Client: A proline sits in the loop at the very start of my target, the apoptosis-associated speck-like protein containing a CARD from Sphaeramia orbicularis.

Target: MAPDTIRMAILDCLENLEKEDKDKFLYQLIHRGGDPKVRRNKVEGKSLLQITDTLVNTFTEPVAYEVTVELLNKIGCSDDAKELAQVVKSLTSSTPSSSGGLHFIDKHRVALINRVTNLDAILDELLGQFIDSAGYSKVRAKPTNEEKMREILDVAMKGGTKCKDILYEILERHEKYLLEELNNA

Starting minibinder: SSAERRYLEYYAEKFLIAFEALLRIGMSEERALRKTLRFVRLMFPDPGDARELRRMFRAKLAEWRRRNN

Co-folded model of the target and the binder:
């Protein structure tokens, strides 16, 4: 059963704010432009747990996270926004540190081979990173996206964790929804 | 079970990643450790799961410390 990561991270963040900053946050939340809106009676006099629940129920978890970061930055709590972002990124990402576990690229090799389609853009970004002009030409010569992706993954595996991290970052930019799906699987 | 153990091991790795990320943004090691262990408690309210997860995390942290001198 997946833990309630984003809800708990928002709650912890808000609990650690100084009283003045909590008050500024709630004011900005109530007066935030656009839809959906959070009405004053949903937050005034409520516990931070109840306010966190209101945020998540009003916006859904991904959007509630984005709204929380937005409001923290708006009230001058940029360090708190940075801490929240690091915790959420780390706890929802499947990318391991250099030391342990199976790297995302290794874990999801088959899905990446079968489902990545933005190969030209990915390959262009890899040129000058861990693929030289000879490697670039070799990948371009492959007849299918699957064979191109297989070759890219093989090169990244030979390059170790650093190359795998570079490839992950590039994939995150060009295959955002696929990586979100695989991270949540 | 082995499936439950693999699930907790997965999160022990994520907590180590979170710990490292907090250090990179300038948090002291002591504060980063306290914050990470708080998230174990918040996200895994079952005392047995939390205890086992803390054990796995501390083992990974010890290995991380050896590697980073």
């Amino acid at each position: 059963m997946a833990p309630d990561t984003i809800r708990m991270a928002i709650l912890d963040c808000l609990e650690n704010l100084e009283k003045e900053d909590k008050d500024k946050f709630l004011y900005q939340l109530i007066h935030r432009g656009g839809d959906p809106k959070v009405r004053r009676n949903k937050v005034e006099g409520k516990s931070l747990l109840q306010i966190t629940d209101t945020l998540v129920n009003t916006f859904t978890e991904p959007v509630a996270y984005e709204v929380t970061v937005e409001l923290l930055n708006k009230i001058g709590c940029s360090d708190d926004a940075k801490e929240l972002a690091q915790v959420v990124k780390s706890l929802t990402s499947s990318t391991p540190s250099s030391s342990g576990g199976l790297h995302f690229i290794d874990k999801h090799r088959v899905a990446l081979i079968n489902r990545v389609t933005n190969l030209d853009a990915i390959l262009d970004e890899l040129l000058g990173q861990f693929i030289d002009s000879a490697g670039y030409s070799k990948v371009r010569a492959k007849p299918t996206n699957e064979e191109k992706m297989r070759e890219i993954l093989d090169v990244a595996m030979k390059g170790g964790t650093k190359c795998k991290d570079i490839l992950y970052e590039i994939l995150e930019r060009h295959e955002k929804y696929l990586l979100e799906e695989l991270n949540n699987a | 079970s082995s499936a439950e153990r693999r699930y907790l091991e997965y999160y022990a790795e994520k907590f180590l990643i979170a710990f490292e990320a907090l250090l990179r943004i300038g948090m002291s090691e002591e504060r980063a450790l306290r914050k990470t262990l708080r998230f174990v408690r918040l996200m895994f309210p079952d005392p047995g799961d939390a205890r086992e997860l803390r054990r796995m995390f501390r083992a990974k942290l010890a290995e991380w410390r050896r590697r980073n001198n």

Consultant: Every structure and binding verdict here is computed, not measured. Each mutant is compared with the parent, the best design so far.

Client: Does p.Ala18Leu + p.Met43Tyr leave the binder better or worse?

Consultant: Neither; predicted binding is about equal. The swaps enlarge side chains on the binder's first and second helices, but neither design docks convincingly, so contacts explain nothing.

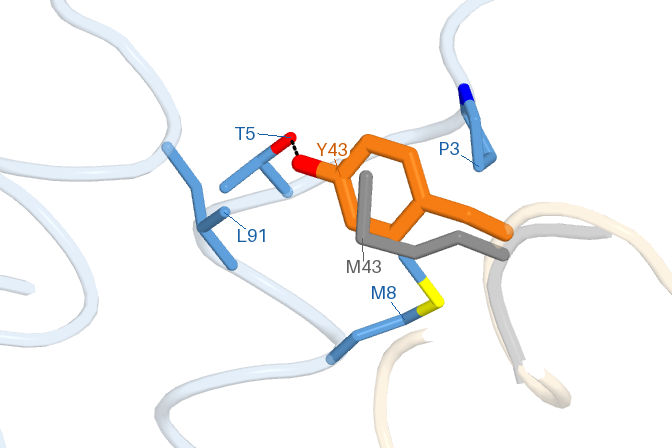
p.Met43Tyr near target Pro3, Met8 and Leu91, parent superimposed on mutant, with the old side chain gray, the new orange and target residues blue. The close-ups each come from a single predicted structure, whose polar contacts are dashed; the description keeps to bonds found in a majority of the models.

Client: Is p.Phe15Leu + p.Phe44Ala likely to harm binding?

Consultant: Yes, it is predicted to. Aromatic rings go from the first helix and the loop after the second, though without a reliable pose the cause is unclear.

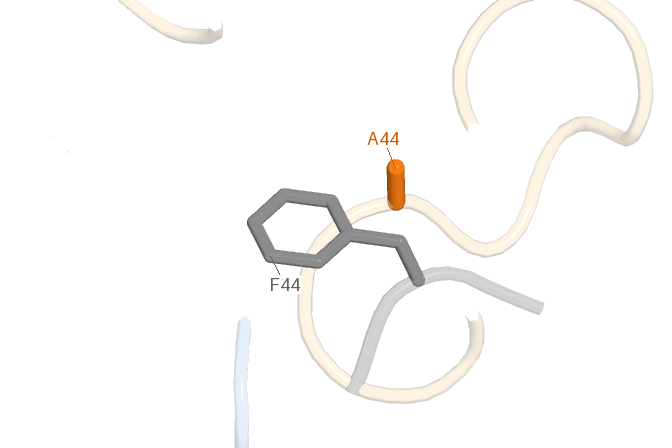
p.Phe44Ala, parent superimposed, with no target residue close enough to draw.

Client: Would p.Glu20Tyr lose grip?

Consultant: No, its predicted grip holds level. Trading this first-helix acid for a ring leaves docking uncertain, so the starting design remains the parent.

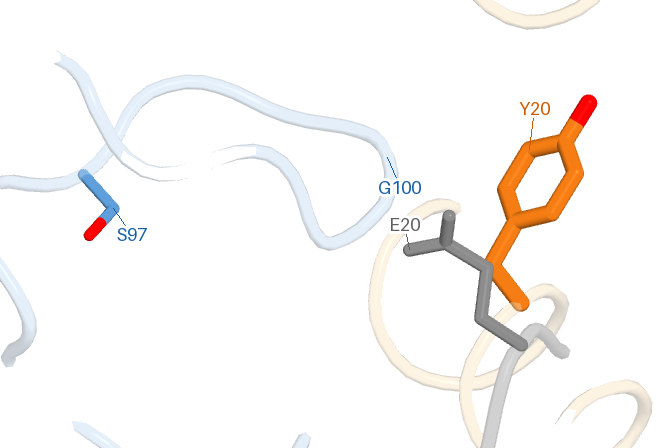
p.Glu20Tyr with target Ser97 and Gly100.

Client: Is p.Tyr10Lys + p.Met43Leu better or worse?

Consultant: Better in the model, and it becomes the parent. A credible pose appears, with binder Leu43 against the target's nonpolar Pro3 and Met8, and Lys10 grazing target Ser94. Neither swap can claim sole credit.

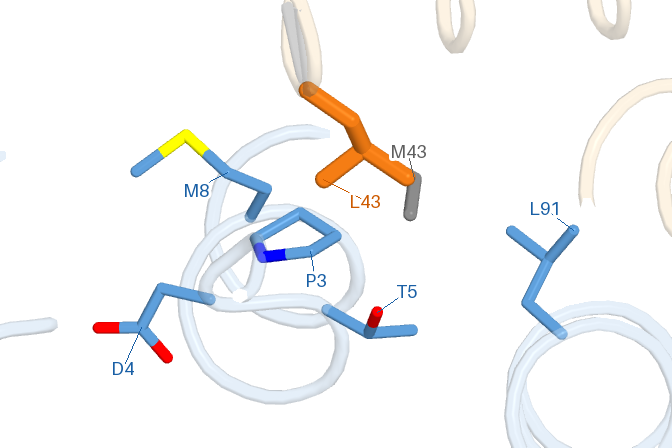
p.Met43Leu near target Pro3, Met8 and Leu91, parent superimposed.

Client: Is p.Phe39Leu + p.Leu43Met harmful?

Consultant: No, it is predicted to help, and both swaps carry forward. On the second helix, Leu39 keeps target Asp12 and Val87 but gives up Ala9 and Leu91, while the longer Met43 adds Thr5 and Leu91. The pose shifts: binder Leu22 meets target Glu83 and Val87, and binder Lys35 loses its salt bridge to Glu83.

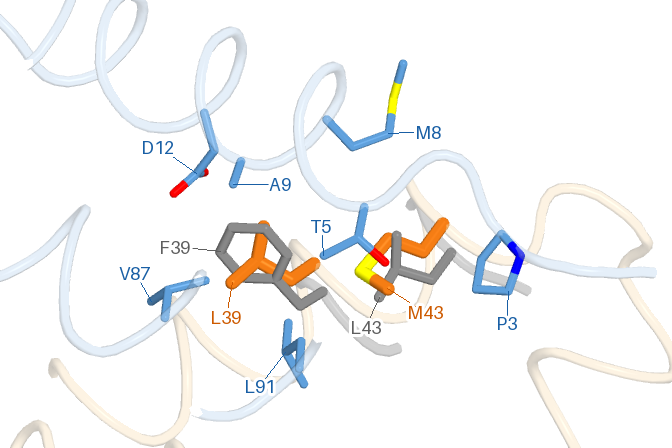
p.Phe39Leu + p.Leu43Met with target Pro3, Met8, Asp12, Val87 and Leu91.

Client: Would p.Ile17Ala + p.Leu39Phe lose grip?

Consultant: Yes, its modelled grip loosens greatly. Binder position 17 only brushes target Ser90 either way, while Phe39 regains Ala9 and Leu91, and Lys35 regains Glu83. Those contacts don't explain the drop; alanine might weaken the binder's own packing.

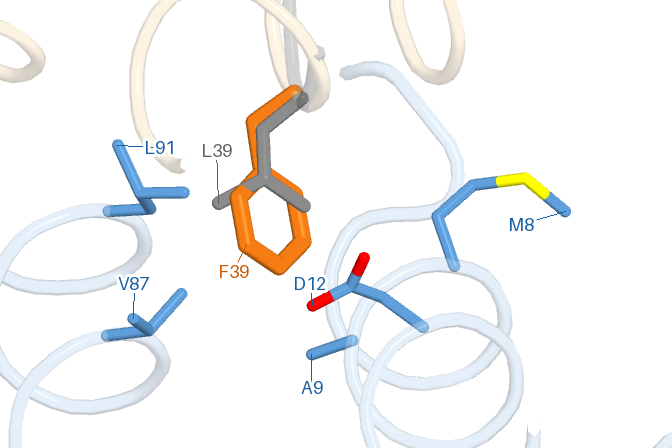
p.Leu39Phe near target Ala9, Asp12, Val87 and Leu91, parent superimposed.

Client: Is p.Met27Lys better or worse?

Consultant: Predicted better, giving a new parent. In the loop between the binder's helices, methionine merely rested on target Glu83. Lysine keeps that packing and forms salt bridges with Asp79 and Glu83, so a positive charge seems to suit this acidic patch. Binder Lys35 also bridges to Glu83 again and packs against it and Val87.

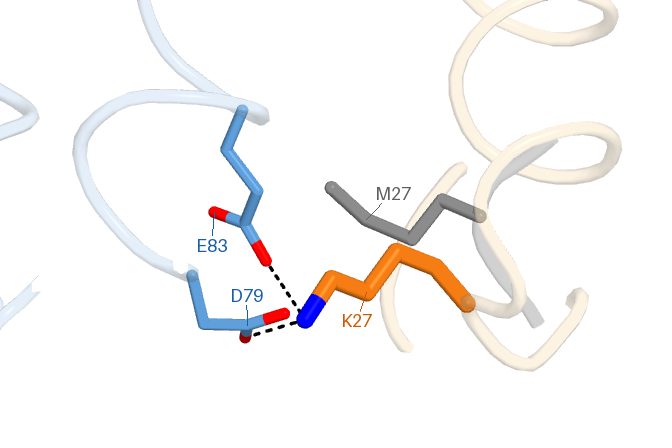
p.Met27Lys with target Asp79 and Glu83.

Client: Is p.Lys10Arg + p.Lys14Glu harmful?

Consultant: Yes, predicted binding falls sharply, and the pose becomes unreliable. Binder Lys10 only skimmed target Glu180, whereas Lys14 lay against target Leu91 and hydrogen-bonded to its backbone. Glutamate cannot donate that bond, making it the likelier culprit, though the swaps came together.

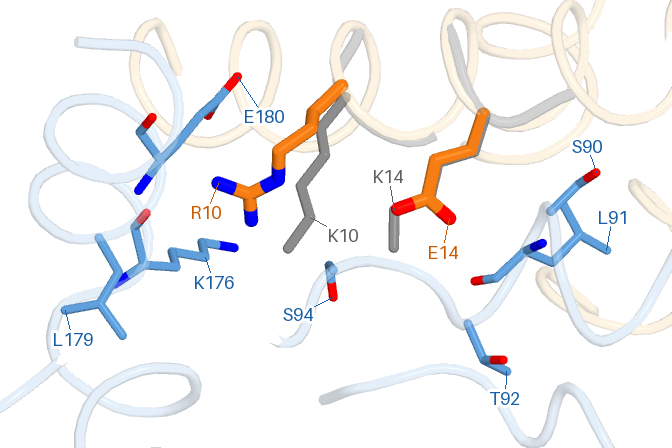
p.Lys10Arg + p.Lys14Glu placed on the parent's pose, near target Leu91, Ser94 and Glu180.

Client: Would p.Met43Leu alone lose grip?

Consultant: Yes, its grip is expected to loosen. Leucine keeps target Pro3, Thr5 and Met8 but misses Leu91, even as binder Ile17 picks up target Pro96. Methionine's reach probably matters here; leucine's earlier success came alongside another swap, in a different parent.

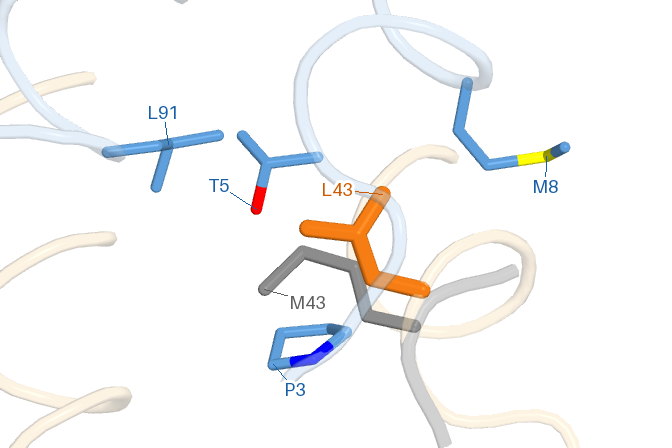
p.Met43Leu with target Pro3, Thr5, Met8 and Leu91.

Client: Is p.Arg31Leu + p.Leu42Gln better or worse?

Consultant: Far worse, by prediction. On the second helix, Leu31 cannot replace arginine's salt bridge to target Glu83, and polar Gln42 keeps Met8 but drops Asp12. The pose shifts, parting binder Tyr7 from the target's Met1 backbone and breaking binder Arg38's bridge to Glu15. Either swap could be responsible.

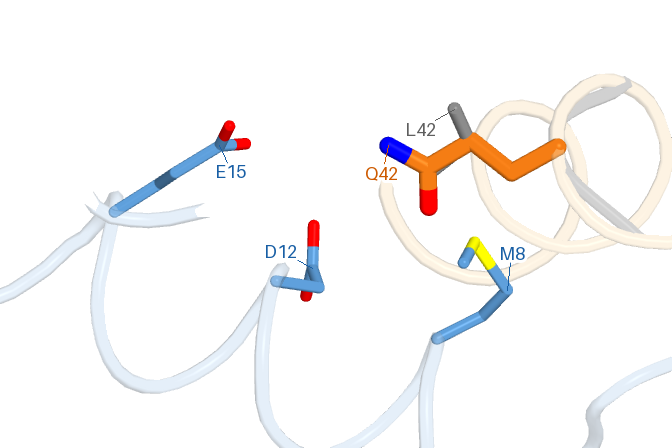
p.Leu42Gln near target Met8, Asp12 and Glu15, parent superimposed.

Client: Is p.Ala18Met harmful?

Consultant: No, it is predicted to be beneficial and joins the parent. From the first helix, alanine hardly reached target Ser90 and Leu91. Methionine packs against both and Val87, apparently filling space over a largely nonpolar surface. Binder Tyr7 gains target Pro3, while Leu22 loses Val87.

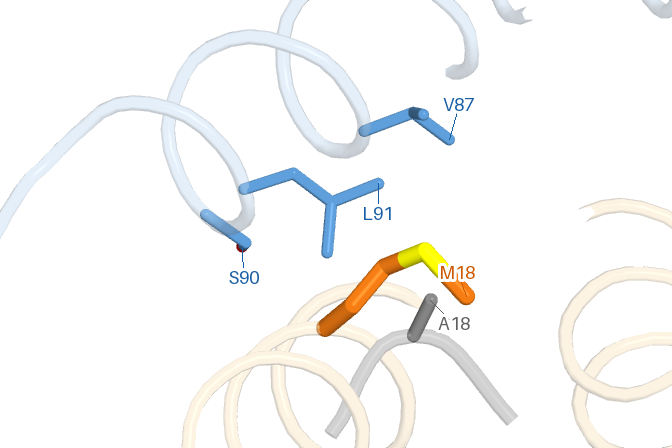
p.Ala18Met with target Val87, Ser90 and Leu91.

Client: Would p.Lys10Tyr lose grip?

Consultant: No, its computed grip is about the same, so lysine stays. Binder Lys10 has no lasting target contact, and tyrosine only grazes Ser93 and Ser94, while binder Tyr7 slips off Pro3. Position 10 looks peripheral in this parent.

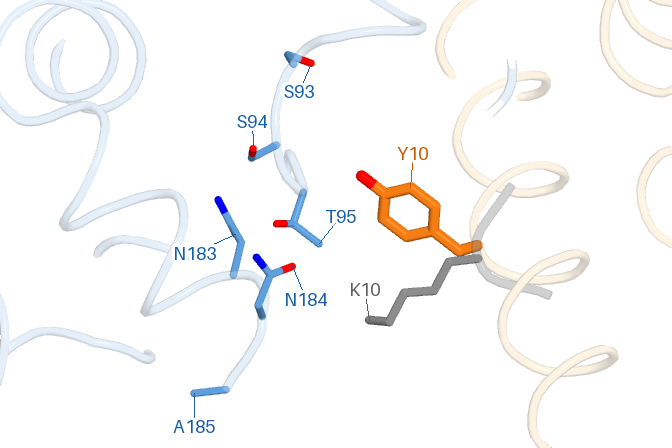
p.Lys10Tyr with target Ser93 and Ser94.

Client: Is p.Tyr7Ile + p.Leu39Asp better or worse?

Consultant: Much worse in the model, with no dependable pose. Binder Tyr7 covered target Met1 and Pro3 and hydrogen-bonded to the Met1 backbone, which isoleucine's side chain cannot do. Asp39 puts a negative charge where leucine lay against target Asp12 and Val87. Both plausibly hurt.

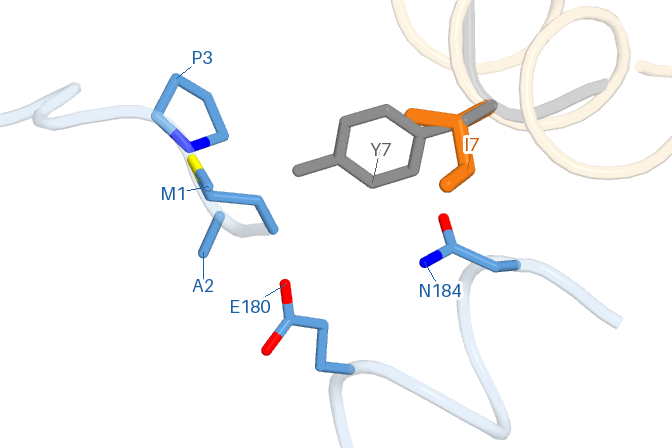
p.Tyr7Ile placed on the parent's pose, near target Met1, Ala2 and Pro3.

Client: Is p.Tyr7Lys + p.Lys35Met harmful?

Consultant: Yes, severely so in the prediction, and docking is again uncertain. Binder Tyr7's ring leaves target Met1 and Pro3, and neutral methionine cannot form Lys35's salt bridges to target Asp12 and Glu83. The blame cannot be divided.

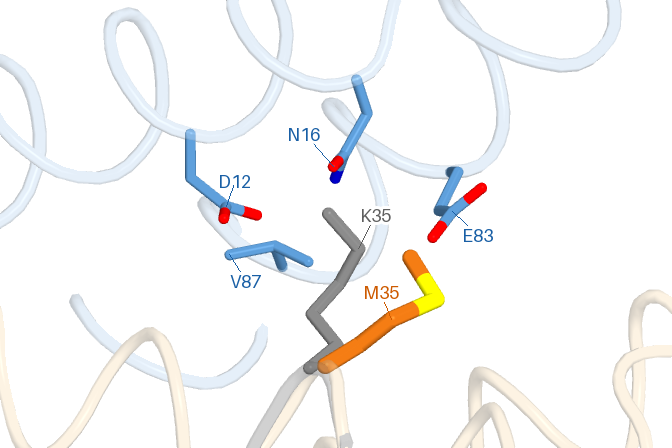
p.Lys35Met placed on the parent's pose, near target Asp12, Glu83 and Val87.

Client: Would p.Arg38Asn lose grip?

Consultant: No, its predicted grip is about level, and arginine stays. On the second helix, salt bridges to target Asp12 and Glu15 become hydrogen bonds, and binder Leu42 gains target Leu11. A neutral donor seems sufficient here.

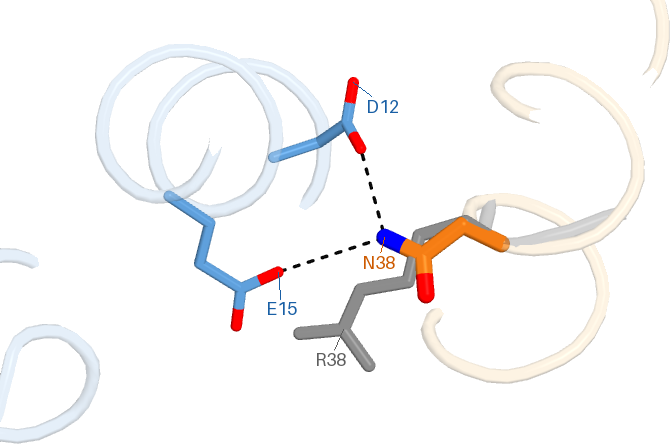
p.Arg38Asn near target Asp12 and Glu15, parent superimposed.

Client: Is p.Arg6Lys + p.Leu22Phe better or worse?

Consultant: Predicted worse. Binder position 6 has no stable target contact either way. Leu22 lay against target Glu83, but Phe22 meets Asp12 and Val87 in a different pose, suggesting that the ring fits the parent's arrangement poorly. That swap is not isolated, however.

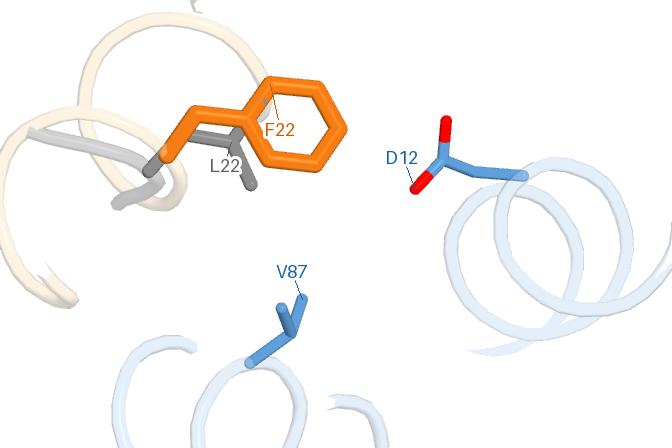
p.Leu22Phe near target Asp12 and Val87, parent superimposed.

Client: Which design comes out best?

Consultant: The one carrying p.Tyr10Lys + p.Ala18Met + p.Met27Lys + p.Phe39Leu, with Met43 restored. It has a confident modelled interface and is predicted to bind far better than the start.

Final sequence: SSAERRYLEKYAEKFLIMFEALLRIGKSEERALRKTLRLVRLMFPDPGDARELRRMFRAKLAEWRRRNN

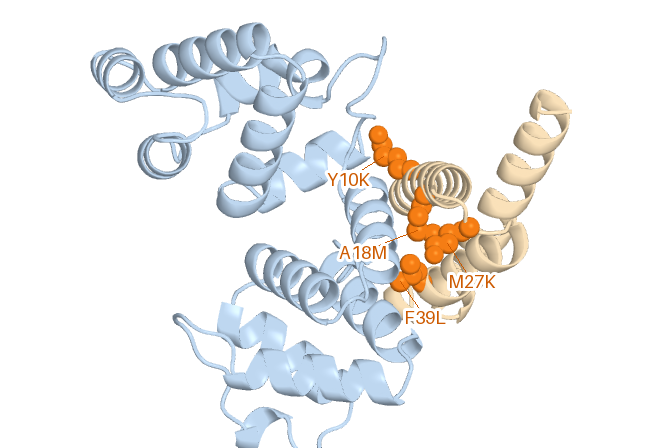
The final complex, target pale blue and binder pale orange, with side chains that differ from the start as orange spheres.

Client: What does this target want from a binder?

Consultant: The predictions favor long, flexible nonpolar side chains over target Pro3, Met8, Val87 and Leu91. Binder Met18 and Met43 have the clearest support, with Phe15, Leu39 and Leu42 packing alongside. They also favor positive charge facing target Asp12, Asp79 and Glu83, supplied by binder Lys27, Arg31 and Lys35. Binder Tyr7 and Lys14 add hydrogen bonds to the target backbone at Met1 and Leu91.

Binder position 10 accepts lysine or tyrosine, and 38 accepts arginine or asparagine. Avoid shortening Met18 or Met43, or removing Lys27's charge. On evidence from paired swaps only, the predictions also discourage acids at 14 or 39, neutral residues at 31 or 35, glutamine at 42, a ring at 22, and replacing Tyr7 or Ile17.